# Mutating a minibinder against a cell wall hydrolase

Our target is a cell wall hydrolase, with this sequence: MGKHLVICGHGQGRTGYDPGAVNAKLGITEAGKVRELAKLMAKYSGQQIDFITEQNVYDYRSITSIGKGYDSITELHFNAFNGSAKGTEVLIQSSLEADKEDMAILSLLSRYFQNRGIKKVDWLYNANQAASRGYTYRLVEIAFIDSEQDMAIFENKKEDIARGLVSAITGVEVKTIVP

We start from this 76-residue minibinder: MDIFDLKKPEYTKKDFKEIAKELEKYEKVKKAVVSKSHGFPQLYVFFKDGQVYHIGNYSSEDLTVSEQLKLVKEKL

Here is the predicted structure of the unmutated complex.
Amino acid sequence: MGKHLVICGHGQGRTGYDPGAVNAKLGITEAGKVRELAKLMAKYSGQQIDFITEQNVYDYRSITSIGKGYDSITELHFNAFNGSAKGTEVLIQSSLEADKEDMAILSLLSRYFQNRGIKKVDWLYNANQAASRGYTYRLVEIAFIDSEQDMAIFENKKEDIARGLVSAITGVEVKTIVP
Amino acid sequence: MDIFDLKKPEYTKKDFKEIAKELEKYEKVKKAVVSKSHGFPQLYVFFKDGQVYHIGNYSSEDLTVSEQLKLVKEKL
């Protein structure tokens, strides 16, 4: 079994803190919510996943140095528009095809959120840099942070989502802890 | 001249700053900011009722910036 990297999107950069997208009515930010999710995932990952939670990896241009040697890199985000959009998607570099981990992540999240599919993009800096080094990388838009429906589902199911993401990334079933 | 009639294939940070300045003139707009994001510029339009529009060149809705701004205009 290899080792995996999970990166939280946005956060503390060189020139300031980037909150990412916002849900003003709930008083939450994308940066905060992805870090909450990563903390939940860390409860179940053991030594199989390293987490980058403090650094805004894009702003530091650090993806190529920190990503070296991992079997996969997953960057966590929440999507946003105007409150009317919903669902989950996985973004990969446009020259690539989805791998089994991309599909497992999308399949897990689609149990909870509208399936928006795999998106192949050429404008995502971290994806392009990872692809140029031969790293396995995907960016995951978990759900829409400004969707009342999506965020209600997330808050209700976040422990299950965290466990499922660990399993999808590592390929190892995460057992429910029952007292 | 009119921020709703500007039709560009890609909007720059300067374009979004000009748009934000004009949008803040509208009574329903609480504030409009160009994000501190580090990949590409985004425009966040905060309305006084708590709604926020997240506008950018790489729309989750497959809309151009011009089309996204038309939705903003409908709320003004």

Every structure and outcome here comes from computational prediction, and none has been tested by experiment.

## Round 1: E61S

Grafting E61S onto the parent sequence, for now our starting design, loosens its predicted grip on the target. E61 sits in a binder loop, where it rests against the target's F81 and forms a salt bridge with the target's R116. Serine keeps the contact with F81, but it is short and uncharged, and the bridge disappears.

Elsewhere, the binder's S60 gains a hydrogen bond to target N79 and its Q68 meets F81, apparently without making up for the lost charge pair. We keep E61.

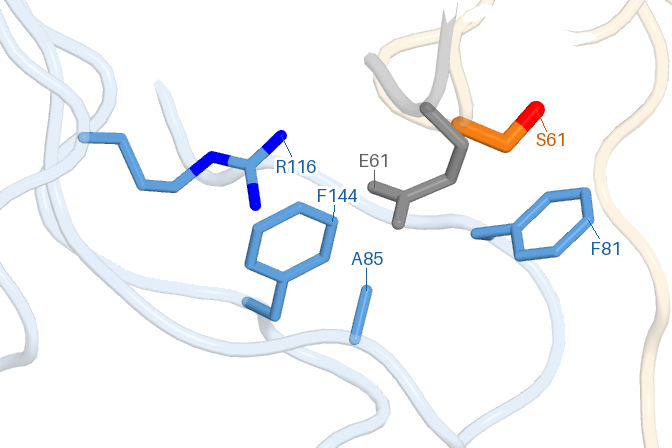
E61S beside target F81, A85, R116 and F144, with the old side chain in gray, the new one in orange and target residues in blue. Throughout, dashed lines are the polar contacts of just the one model drawn; the text counts only contacts that most of the models share.

## Round 2: F46V

The F46V mutant is expected to bind the target less avidly than the parent sequence. F46, on the binder's second strand, lays its ring against the target's V22. Valine is also hydrophobic, but it makes no lasting contact, presumably because it cannot reach.

The binder's Y44 also leaves target G20, and its H54 loses a hydrogen bond to the V22 backbone, although its L63 picks up target F81. The large ring may help seat this whole edge of the interface, and F46 stays.

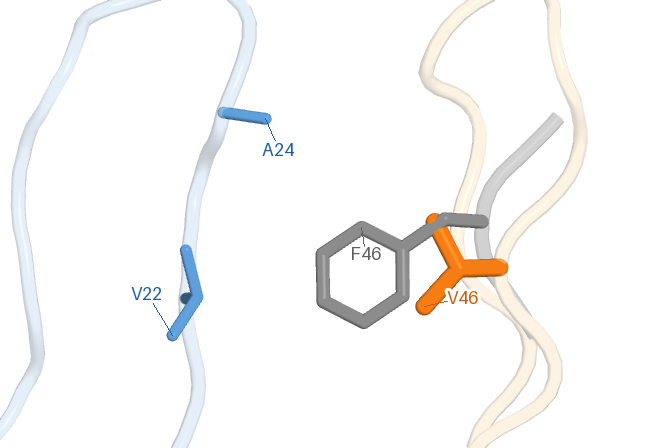
F46V shown with target V22 and A24.

## Round 3: Y44K

Y44K is predicted to make the binder more potent than the parent sequence at binding the target. We are on the same strand, where tyrosine simply leans on the target's G20. Lysine hydrogen-bonds to the backbone of G20 and also lies against V22.

Think of lysine as a hydrocarbon stalk with a polar tip. That combination plausibly suits a target loop offering both exposed backbone and a small hydrophobic side chain. The binder's H38 gains a hydrogen bond to target H77 as well. Y44K goes into the parent sequence.

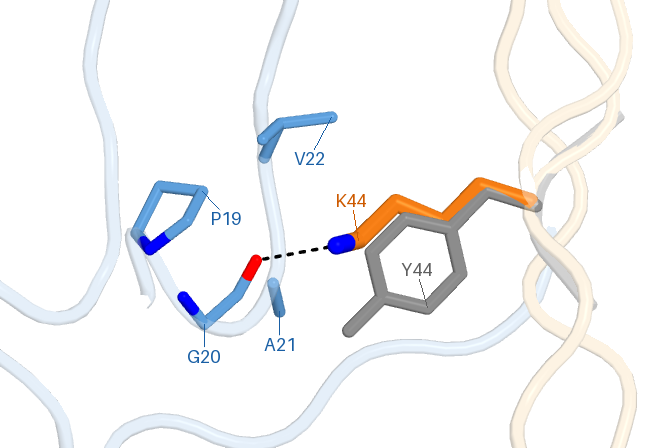
Y44K shown with target P19, G20, A21 and V22.

## Round 4: K36F/D49P

So, K36F/D49P versus the parent sequence: in the prediction, they bind about the same. On the binder's first strand, K36 only grazes target D18, whereas phenylalanine settles against the target's Y58. In a binder loop, D49 brushes target K25, and proline gives up even that.

The binder's S37 gains a hydrogen bond to D18 and its Q68 meets target F81, while its H38 loses the bond to target H77. These changes may cancel, or each may matter little. Neither mutation is kept.

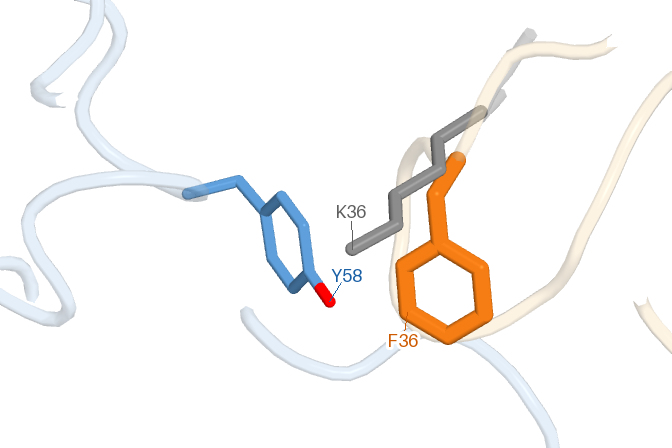
K36F shown with target Y58.

## Round 5: Q68N/L71E

With Q68N/L71E, the modelled binder holds the target far less avidly. Both positions lie on the binder's second helix, near the target's F81. Asparagine at 68 makes firmer contact with that ring than glutamine does. At 71, however, leucine's contact with F81 gives way to a glutamate that touches and hydrogen-bonds to target N82.

The binder's K44 also slips off target V22, and its S60 off target F144. Replacing a hydrophobic partner of F81 with a charge is a plausible culprit, but we cannot separate the two mutations. We discard both.

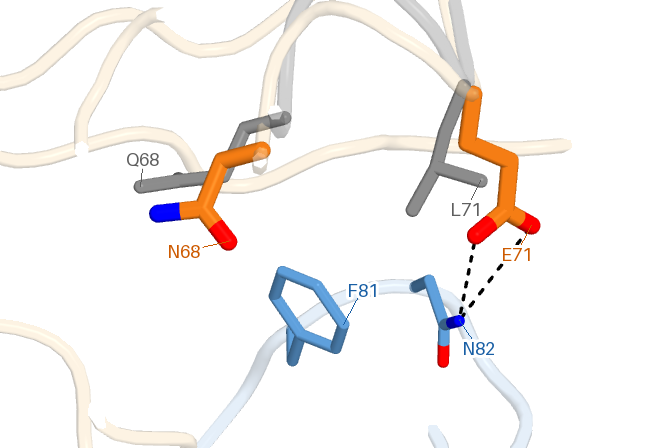
L71E and Q68N shown with target F81 and N82.

## Round 6: H38R/F46T

Consider H38R/F46T, which sharply worsens predicted binding. In the parent sequence, the binder's loop residue H38 nestles against target H77 and L124, hydrogen-bonding to H77. Arginine keeps all that, adds salt bridges to target E30 and E141, and pairs its backbone with that of target Y125. The binder's S60 gains hydrogen bonds too.

Now look at the second strand. Threonine at 46 loses target V22, the binder's K44 and V52 lose it as well, and K44 releases the target's G20 backbone. This echoes F46V, so the missing ring is a reasonable suspect, though arginine may carry its own cost. The parent sequence stands.

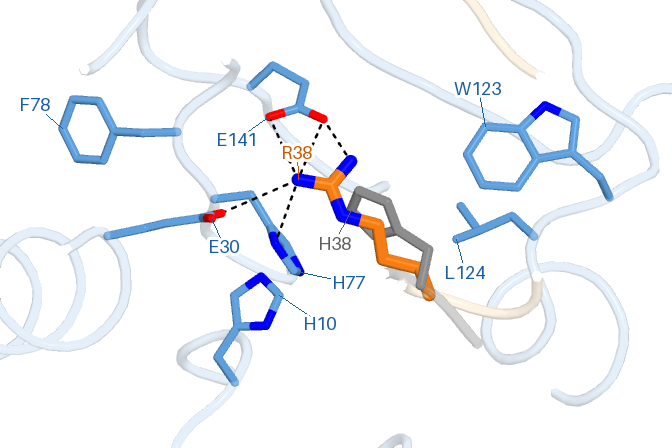
H38R shown with target H10, E30, H77, F78, W123, L124 and E141.

## Round 7: F40G/V52Y

Grafting F40G/V52Y onto the parent sequence greatly loosens its computed grip. F40, on the binder's second strand, sits against the target's W123, and glycine has no side chain to offer in its place. On the third strand, tyrosine at 52 still touches target V22, as valine does, but the binder's K44 and H54 lose their contacts with that residue.

New contacts with target Y58 and F81 do not rescue the design. Uncovering W123, making the strand more flexible or crowding V22 could each contribute. Neither mutation goes forward.

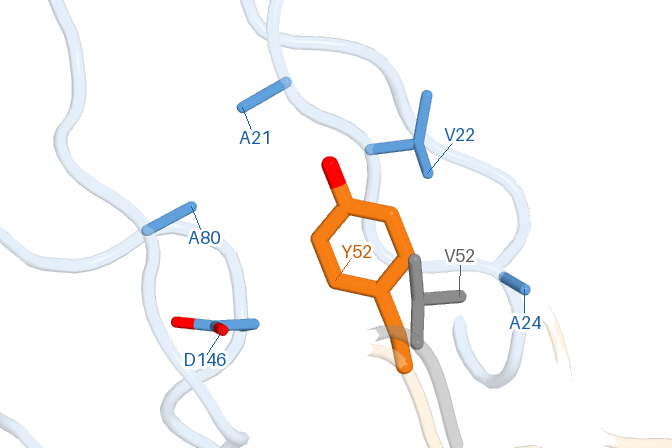
V52Y shown with target A21, V22, A24, A80 and D146.

## Round 8: Q51R

The Q51R mutant is predicted to bind much as the parent sequence does. Here Q51, on the binder's third strand, only skims target K25 and N82, and arginine just skims K25. A position this peripheral probably has little to gain or lose. The binder's H38 and K44 drop their contacts with target H77 and V22, respectively, at no evident cost. We stay with Q51.

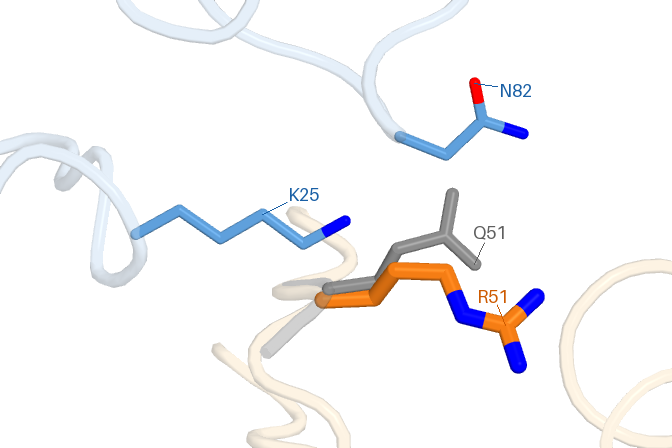
Q51R shown with target K25 and N82.

## Round 9: F46A/E61D

F46A/E61D is expected to leave the binder far less potent than the parent sequence at binding the target. The prediction cannot place the binder reliably, so we have no new contacts to read.

We can still reason from the old ones. Alanine removes the ring that meets target V22, while aspartate keeps the negative charge but has less reach toward target R116. Each position has already fared worse with a shorter side chain, so both mutations may contribute. Both are dropped.

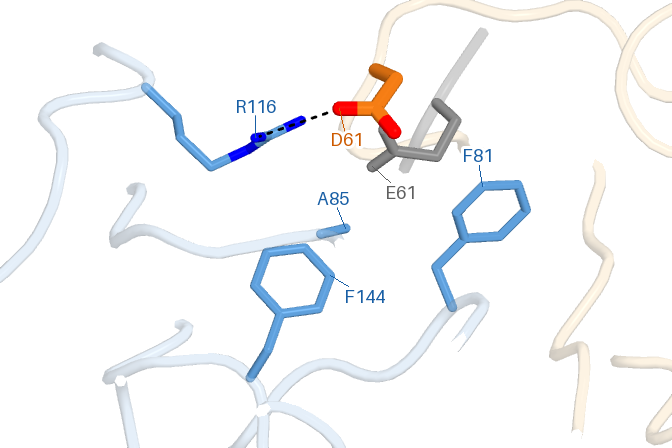
E61D shown with target F81, A85, R116 and F144.

## Round 10: K44N

So, K44N versus the parent sequence: the variant is modelled to bind far more weakly. Asparagine keeps neither lysine's hydrogen bond to the target's G20 backbone nor its contact with V22. The binder's F46 and V52 also come away from V22, and its H38 loses the bond to target H77.

Compare our three residues at this position. Tyrosine reaches the target loop, lysine reaches it and hydrogen-bonds, and asparagine makes no stable contact. Polarity seems to help only with enough length behind it. K44 remains.

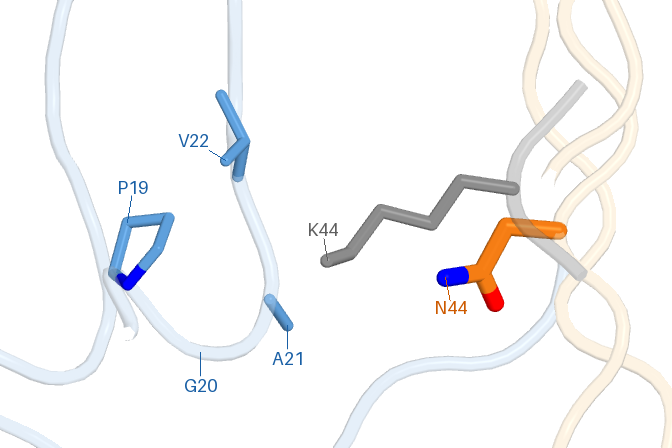
K44N shown with target P19, G20, A21 and V22.

## Round 11: D49N/Q51F

With D49N/Q51F, the binder is predicted to hold the target less avidly. The binder's D49 and Q51 lightly touch target K25, with Q51 also near N82. Neither replacement engages the target, and the binder's H38 again loses its bond to target H77.

Perhaps removing a negative charge and adding a hydrophobic ring suits this polar rim poorly. But other mutations at both positions have been tolerated, and these faint contacts do not really explain the decline. We leave both behind.

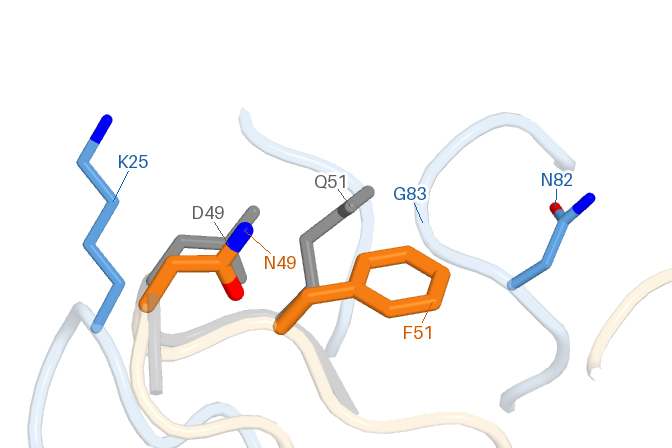
Q51F and D49N shown with target K25, N82 and G83.

## Round 12: S60P

Consider S60P, which improves predicted binding. In its binder loop, S60 touches target F144 and makes a backbone hydrogen bond to target R116. Proline preserves both and adds contact with target N79, while the binder's neighboring E61 now reaches target A85.

Proline's ring offers nonpolar surface and restricts the backbone, so it may both fill this spot and steady the loop. The bond from binder H38 to target H77 is lost here too, which suggests it is dispensable. S60P joins Y44K in the parent sequence.

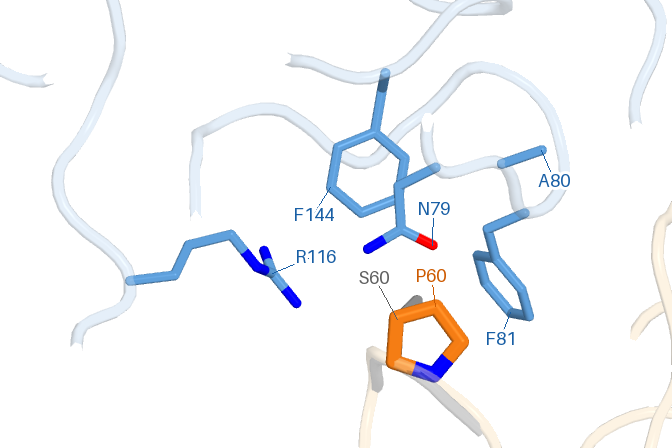
S60P shown with target N79, A80, F81, R116 and F144.

## Round 13: Y53W

Grafting Y53W onto the parent sequence leaves its predicted grip about unchanged. Y53, on the binder's third strand, lies against target N82. Tryptophan does likewise and adds a hydrogen bond to the N82 backbone, and the binder's Q68 meets target F81.

In exchange, the binder's Q51 loses the bond it makes to that backbone in this parent sequence, and its F46 and V52 lose target V22. It looks like an even trade, and we keep Y53.

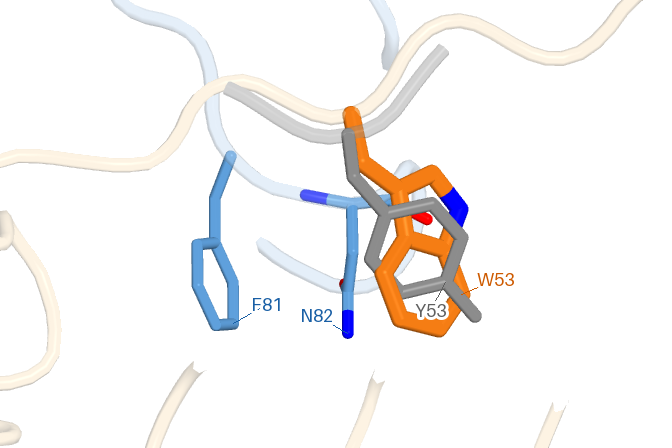
Y53W shown with target F81 and N82.

## Round 14: D62E

The D62E mutant should, by prediction, bind about as well as the parent sequence. Position 62 shares a binder loop with P60 and E61, yet neither aspartate nor glutamate makes sustained contact with the target. Lengthening the side chain while keeping its charge seems to matter little here. D62 stays.

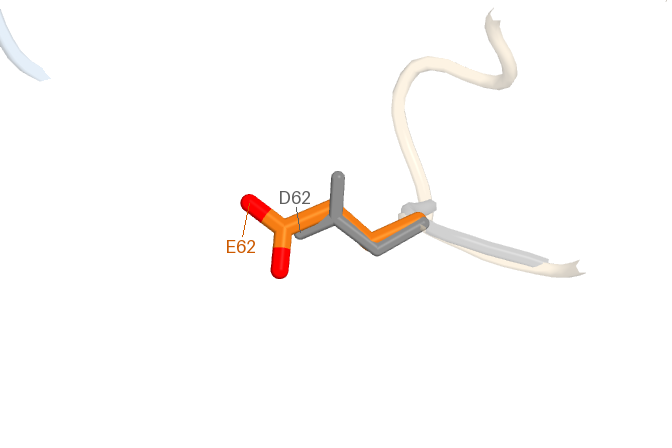
D62E, with no target residue close enough to be drawn.

## Round 15: I55L/G56S

I55L/G56S is predicted to render the binder more potent than the parent sequence at binding the target. Position 55 is on the binder's third strand and 56 is in the loop that follows. Neither engages the target before or after, so contacts do not explain the gain.

Leucine might fit the binder's own fold better, or serine might limit the loop's flexibility next to H54. We cannot credit either mutation alone, and we carry both forward.

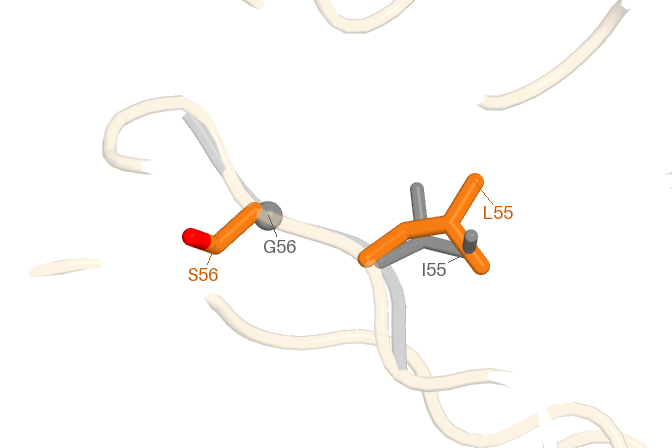
I55L and G56S, with no target residue close enough to be drawn.

## The final design: Y44K/I55L/G56S/S60P

Our best design overall has this sequence: MDIFDLKKPEYTKKDFKEIAKELEKYEKVKKAVVSKSHGFPQLKVFFKDGQVYHLSNYSPEDLTVSEQLKLVKEKL

Its predicted binding is far better than that of the starting design, and its interface is modelled with confidence.

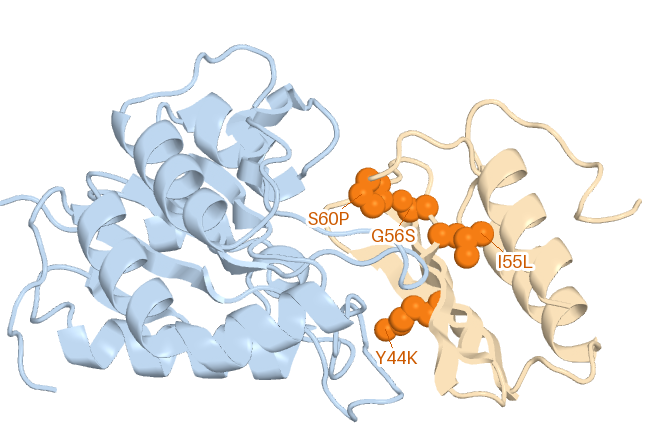
The final complex, with the target in pale blue, the binder in pale orange and the side chains that differ from the start as orange spheres.

## What this target wants from a binder

Around the target's G20 and V22, the predictions favor a long hydrogen-bond donor at binder position 44 and a large hydrophobic ring at 46, with V52 alongside. Near target N79, F144 and R116, they favor proline at 60 and glutamate at 61, which supplies the salt bridge. They also favor L55 and S56 as a pair, perhaps for indirect support.

The binder's H54, which we never mutate, hydrogen-bonds to the backbone of target V22 and F81. Its L63 and L71 cover F81, its Y53 meets target N82, and its F40 and Y58 lie against target W123. Its S37, H38 and G39 engage target D18, H77, L124, Y125 and Y58. These contacts describe the modelled interface, but we have not isolated their individual worth.

The predictions argue against shortening binder positions 44, 46 or 61. More tentatively, since these come from paired mutations, they argue against a charge at 71, glycine at 40, and bulky rings at 51 or 52. Above all, they do not reward new hydrogen bonds or salt bridges for their own sake, and the designs they favor add contacts while keeping V22, F81 and W123 covered on the target.